# Nanobody edits against a Mycobacteriales carrier domain-containing protein

A serine at the start of a helix, just after an aspartate, is the landmark of the site on the target, a carrier domain-containing protein from Mycobacteriales. All structures and outcomes here are computed predictions, untested by experiment.

Target: MNPAEFHELVVDETSLAIAVDDLKTPLDELPGWDSVYMLKLITAIEQRTGKPVSVSALLDARSLDDVRQAVAA

Starting nanobody: QVQLVESGGGLVQPGGSLRLSCAASGFTFSSAAMTWVRQAPGKGPEWIAVIGDDGSTTRTDSTKGRFTISRDNAKNTLYLQMTSLKPEDTALYYCAKLRGSSDGKGYRGPGTQVTVSS

The two are predicted to dock like this:
Amino acid sequence: MNPAEFHELVVDETSLAIAVDDLKTPLDELPGWDSVYMLKLITAIEQRTGKPVSVSALLDARSLDDVRQAVAA
Amino acid sequence: QVQLVESGGGLVQPGGSLRLSCAASGFTFSSAAMTWVRQAPGKGPEWIAVIGDDGSTTRTDSTKGRFTISRDNAKNTLYLQMTSLKPEDTALYYCAKLRGSSDGKGYRGPGTQVTVSS
């Protein structure tokens, strides 16, 4: 999933007002990011890819771009 | 300081049930999404279920609905109810706090061992 596609998924699931460049913003610096949004993302990602999100993406990812890269692998 | 302490593991026969607990401290538990993760010997870690601060849940398909995550915010405790246990469920089970800007960084506990063997 490329950055533009992933950004659209994030906005659709969270309704956050973020730009594509915000995918690289650390999660603990991303205004409005709540940990419950990760739950929404892993559900949507599993539905779209047919695969569960990796534990490294869930727990160790520091940014949304880290999650995107883990899904692409 | 964030602290997560798991308990309730042990040896159980196939078909049995266990309830795992995760006592949390050092953060606002009611505002954090929480997860259970397991890691079997020689395998990579696998998340089992996630529960949001709103009580909503999602779980991985691999457990086929046999495991239920829940939380008690009054007790700062996360639970995993496991039923119909199988030998392939043998693993170290740990709870983890997900990362959020209002919650700070993620954290995972040391885990409790679950062994399913006849």

Numbering is sequential along each chain and follows no antibody scheme. Initially, binder Ala33 hydrogen-bonds through its backbone to that serine, target Ser35. Binder framework residues Val37, Pro45 and Trp47 gather around target Val55, while CDR2 covers target Leu39 and Ile42.

## T35F, G52L and G100T

Binder Thr35 (CDR1) grazes target Leu58 and Leu59, Gly52 (CDR2) target Val36 and Leu39, and Gly100 (CDR3) target Trp33 and Ser35. With all three enlarged, affinity will probably decrease. The candidate has no reliable pose; crowding is plausible, but no single edit can be blamed.

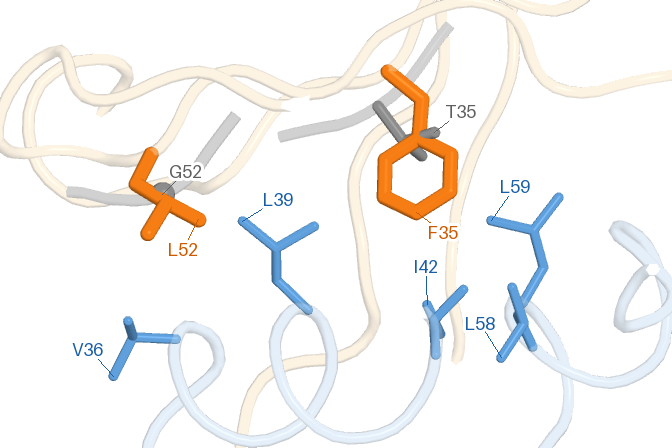
G52L and T35F, with old side chains gray, new ones orange, and target Val36, Leu39, Leu58 and Leu59 blue. The close-ups each come from a single predicted structure, whose polar contacts are dashed; the text goes by what most predictions agree on, which may be fewer bonds.

## T58L

Binder Thr58 in CDR2 rests against target Leu39 and Ile42 and hydrogen-bonds to target Thr43. Where T58L is made, predicted affinity slips. No dependable pose emerges, perhaps because leucine lacks the hydroxyl that this arrangement uses.

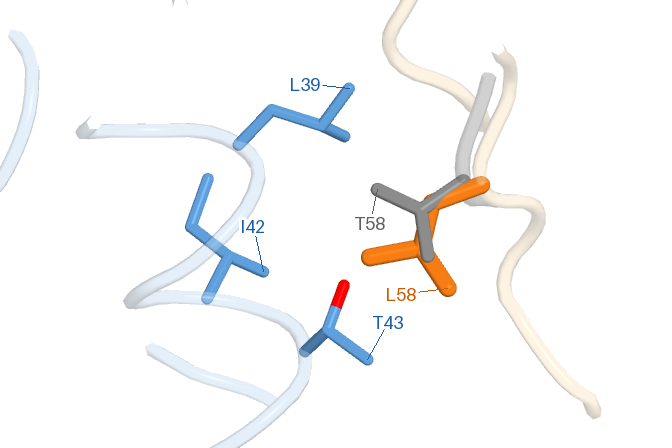
T58L beside target Leu39, Ile42 and Thr43.

## G106S

Binder Gly106 in CDR3 has no lasting target contact. G106S seems to enhance predicted affinity, and the candidate becomes the running best. The serine lies against target Leu59 and hydrogen-bonds to its backbone, probably giving the loop an extra anchor.

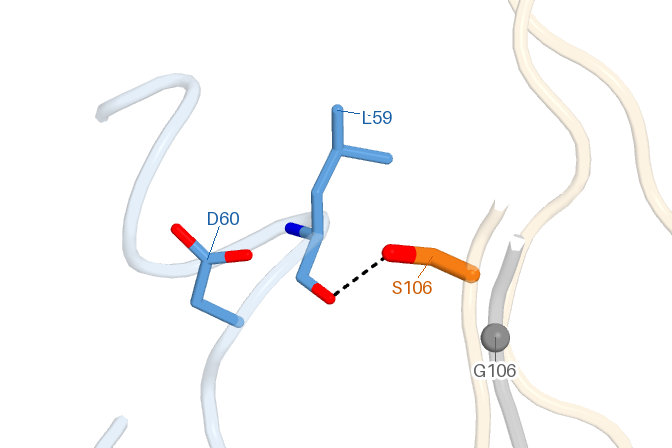
G106S beside target Leu59 and Asp60.

## T58L and G100R

Binder Thr58 contacts target Ile42 and bonds to target Thr43, while binder Gly100 has no stable partner. In predicted binding, these edits make the candidate far inferior to the running best. Its pose is uncertain. Losing the threonine's hydrogen bond may again contribute.

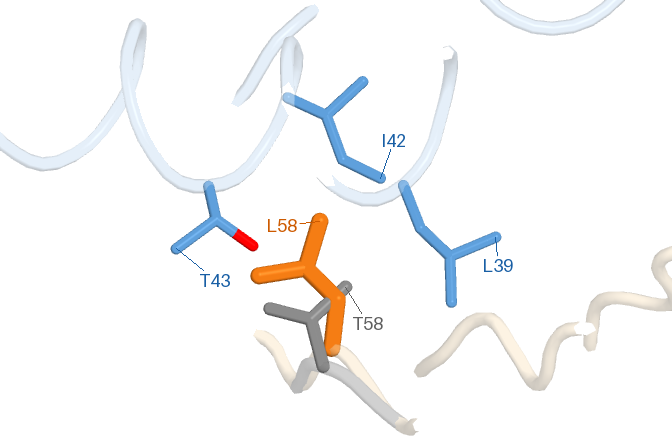
T58L laid onto the earlier design's pose, near target Leu39, Ile42 and Thr43.

## L98F, S101A and G104P

In CDR3, Leu98 nestles against target Met38, Leu58 and Leu59. Binder Ser101 brushes target Asp28 and Trp33, and binder Gly104 brushes the same aspartate. It seems that these edits, placed in the running best, are unfavorable to modelled binding. No clear pose results; phenylalanine may fit poorly in the present arrangement, but its effect is not isolated.

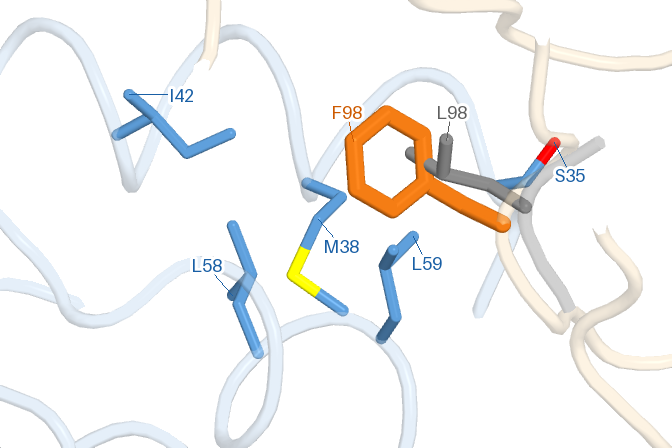
L98F among target Ser35, Met38, Ile42, Leu58 and Leu59.

## G52S and T58L

Binder Gly52 just reaches target Leu39, and binder Thr58 engages target Ile42 and Thr43. With both replaced, affinity is expected to fall sharply. The candidate cannot be placed reliably, and the missing bond to target Thr43 remains a possible cause.

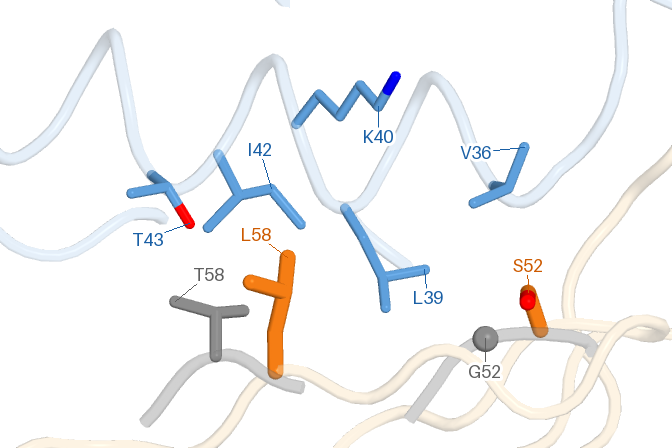
G52S and T58L near target Val36, Leu39, Lys40, Ile42 and Thr43.

## T58L on the G106S background

Here only binder Thr58, the partner of target Ile42 and Thr43, changes. Where this edit is made, computed affinity drops steeply. The pose is again unresolved. Leucine alone is enough to cause the loss, suggesting that this binding arrangement relies on the threonine.

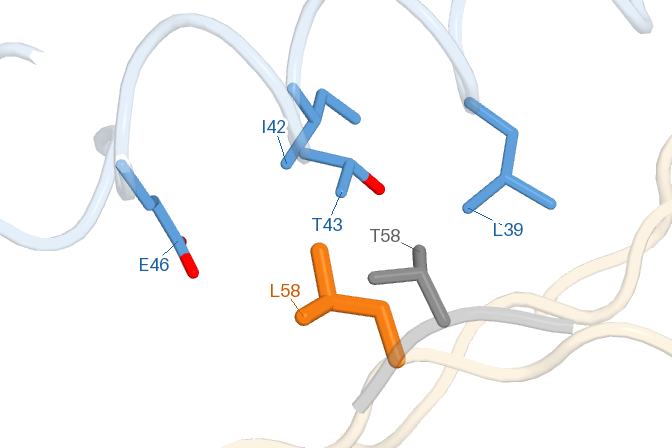
T58L near target Leu39, Ile42, Thr43 and Glu46.

## I51H and G52L

Binder Ile51 and Gly52 both skim target Leu39. Replacing them seems to diminish predicted affinity greatly. With no trustworthy pose, contacts cannot explain the result, though these edits could distort CDR2.

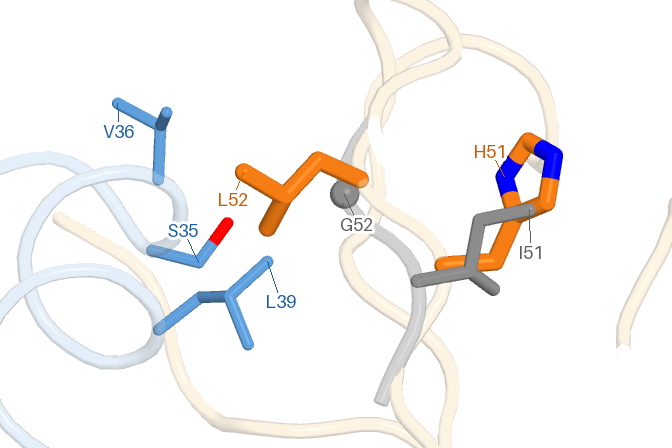
I51H and G52L near target Ser35, Val36 and Leu39.

## L98F and S101A

Binder Leu98 sits against target Met38, Leu58 and Leu59, and binder Ser101 lightly meets target Asp28 and Trp33. In modelled binding, the pair of edits leaves the candidate inferior to the running best. No firm pose appears. The loss evidently does not require G104P, but either remaining edit could be responsible.

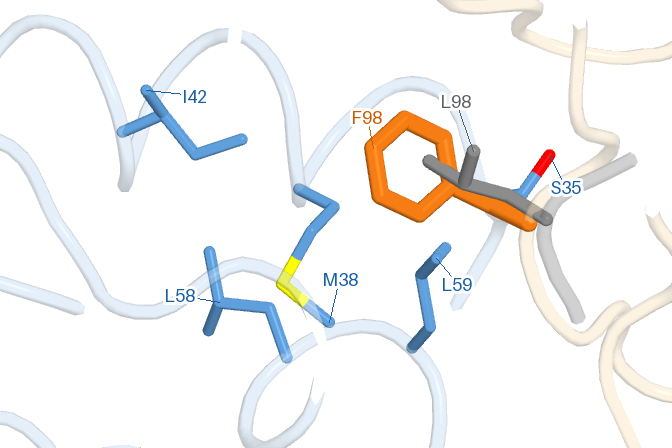
L98F with target Ser35, Met38, Ile42, Leu58 and Leu59.

## G52S, L98F and G100R

Binder Gly52 grazes target Leu39, binder Leu98 contacts target Met38, Leu58 and Leu59, and binder Gly100 has no regular partner. It seems that this combination is favorable to predicted binding, and all three edits are carried forward.

The pose shifts. Binder Phe98 lies against target Ser35, Met38 and Leu59, whereas binder Ser52 only brushes target Asp34 and Val36, and binder Arg100 target Asp28. Binder Trp47 gains target Leu39 and Leu59, giving up target Pro52 and a hydrogen bond to the backbone of target Val53. Binder Val50 gains target Ser35, and binder Thr35 loses its packing against target Leu58. Since L98F also appears in losing candidates, the ring probably helps only with suitable partners or this altered seating.

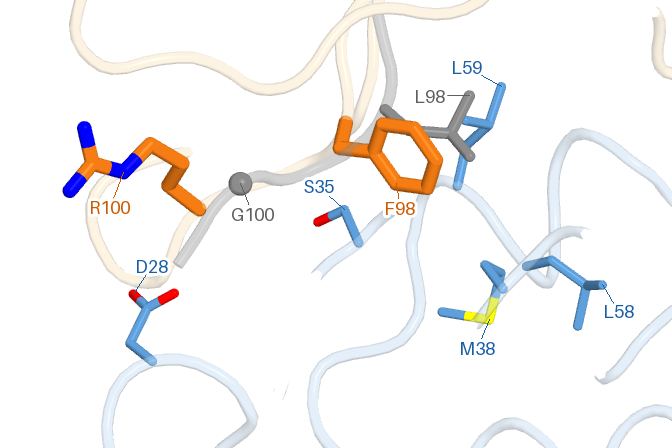
L98F and G100R with target Asp28, Ser35, Met38, Leu58 and Leu59.

## R99Y and R100S

Binder Arg99 shares a backbone-to-backbone hydrogen bond with target Leu59 and leans on target Asp60 and the like-charged Arg62. Binder Arg100 skims target Asp28. With both replaced, predicted affinity will probably stay put, so the running best stands. Tyrosine keeps the bond and packing, and serine still skims the aspartate. Removing the like-charge pairing brings no net gain here, suggesting that the backbone matters more.

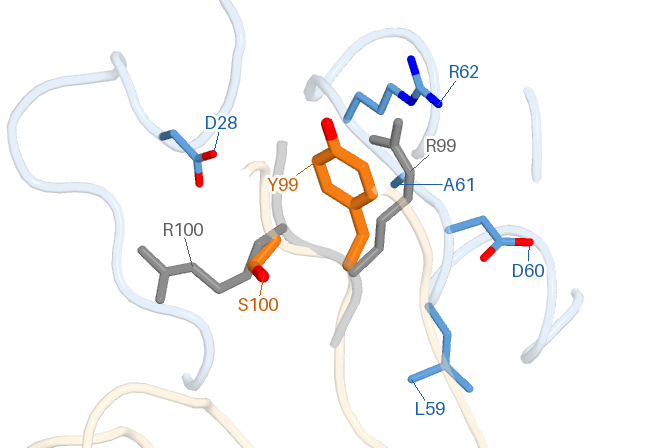
R99Y and R100S near target Asp28, Leu59, Asp60 and Arg62.

## S101D and S106R

Binder Ser101 now hydrogen-bonds to target Asp28, while binder Ser106 bonds to target Asp60 and touches target Leu59. Where both edits are made, modelled affinity plunges. No pose is credible. The new aspartate may repel target Asp28, and arginine may be too large for the niche of binder Ser106.

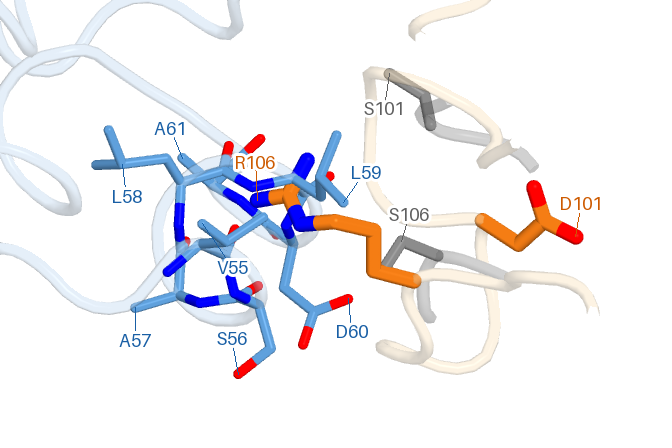
S101D and S106R laid onto the earlier design's pose, with target Val55 through Ala61.

## S31N and G104P

Neither binder Ser31 (CDR1) nor binder Gly104 touches the target consistently. Together the edits seem to enhance computed affinity, and both enter the running best. The new residues also lack steady contacts, though binder Trp47 gains target Met38. The contacts do not readily explain the gain; proline might stiffen CDR3.

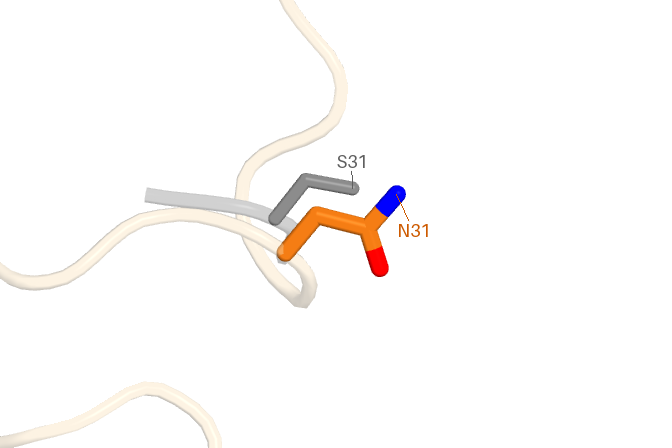
S31N, with no target residue close enough to be drawn.

## F98R, R99G and S101K

Binder Phe98 covers target Ser35, Met38 and Leu59. Binder Arg99 bonds to the backbone of target Leu59 and Asp60, and binder Ser101 to target Asp28. In predicted binding, these edits make the candidate far inferior to the running best. Its placement is uncertain. Charge in a hydrophobic patch and a loop loosened by glycine are both plausible causes.

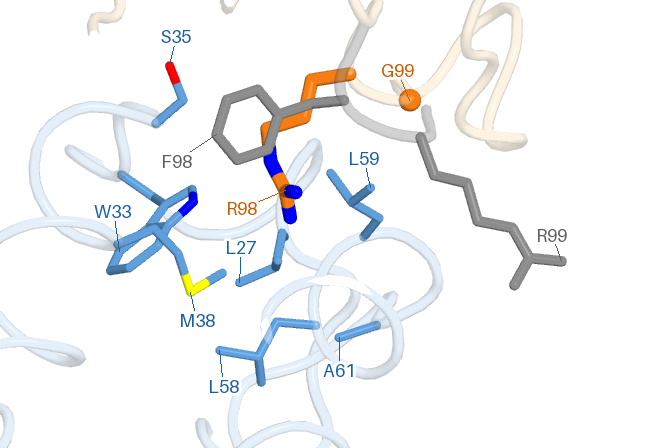
F98R and R99G near target Trp33, Ser35, Met38, Leu58 and Leu59.

## T58L and K105R

Binder Thr58 now rests on target Val36 and Leu39, without its earlier hydrogen bond, and binder Lys105 in CDR3 grazes target Asp60. It seems that these edits are strongly unfavorable to computed binding. No reliable pose is available to show why, or which edit is responsible.

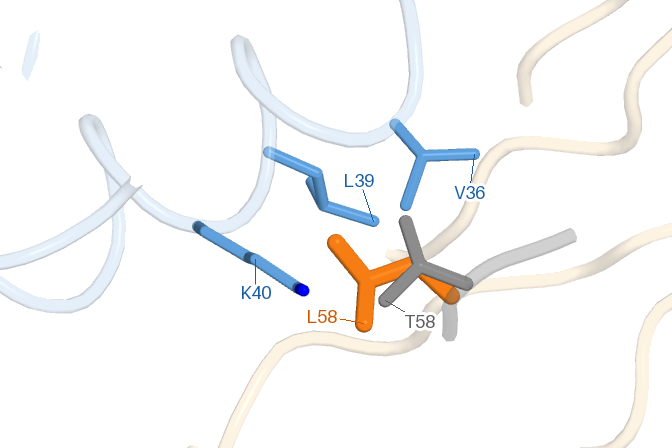
T58L near target Val36, Leu39 and Lys40.

## T58L and S101R

Binder Thr58 contacts target Val36 and Leu39, while binder Ser101 bonds to target Asp28 through both backbone and side chain. Where these edits are made, predicted affinity climbs, and both are kept.

Binder Leu58 retains the threonine's partners and adds target Lys40. Binder Arg101 keeps the backbone bond to target Asp28 and forms a salt bridge with target Glu29. Leucine may be tolerable because no bond to target Thr43 remains to lose. The preceding candidate shares that setting, however, so the accompanying edit evidently matters, and neither edit earns sole credit.

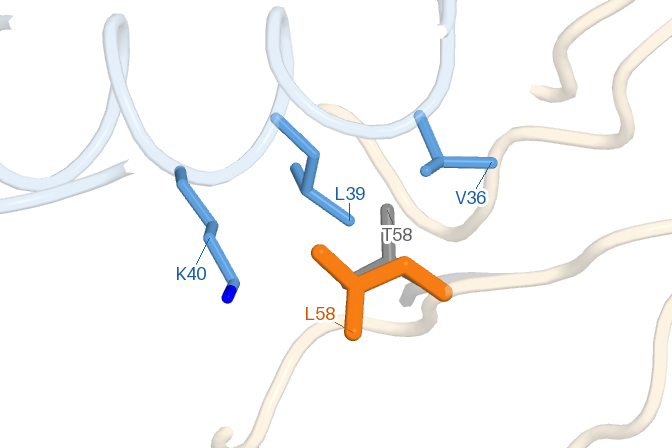
T58L with target Val36, Leu39 and Lys40.

## The overall best design

The best design carries S31N, G52S, T58L, L98F, G100R, S101R, G104P and G106S. It is predicted to bind far better than the start, with a confidently modelled interface.

Final nanobody: QVQLVESGGGLVQPGGSLRLSCAASGFTFSNAAMTWVRQAPGKGPEWIAVISDDGSTLRTDSTKGRFTISRDNAKNTLYLQMTSLKPEDTALYYCAKFRRRSDPKSYRGPGTQVTVSS

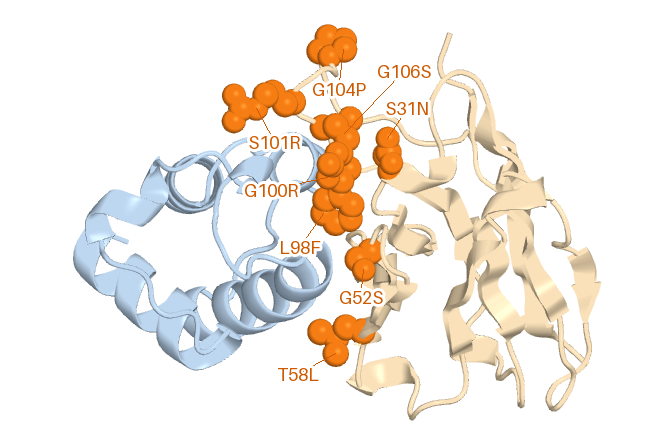
The final complex, with the target pale blue, the binder pale orange and side chains that differ from the start as orange spheres.

## What this target wants from a binder

The predictions favor hydrophobic cover over the target's helices. Binder Val37, Pro45 and Trp47 surround target Val55, with the tryptophan extending to target Ile42, Leu58 and Leu59. Binder Val50 meets target Ser35 and Val36, and a large nonpolar residue at binder position 98 covers target Met38 and Leu59.

At the acidic edges, they favor a small hydrogen-bonding serine at binder position 106, the only gain isolated to one edit, and arginine at 101, in combination with T58L. Binder position 99 supplies a backbone bond with either arginine or tyrosine.

The predictions argue against combinations that put charge at binder position 98, an acid at 101, or bulk at 52 or 106. They also favor keeping binder Thr58 while it bonds to target Thr43. Both T58L and L98F depend on context, so each is best judged together with its pose and accompanying edits.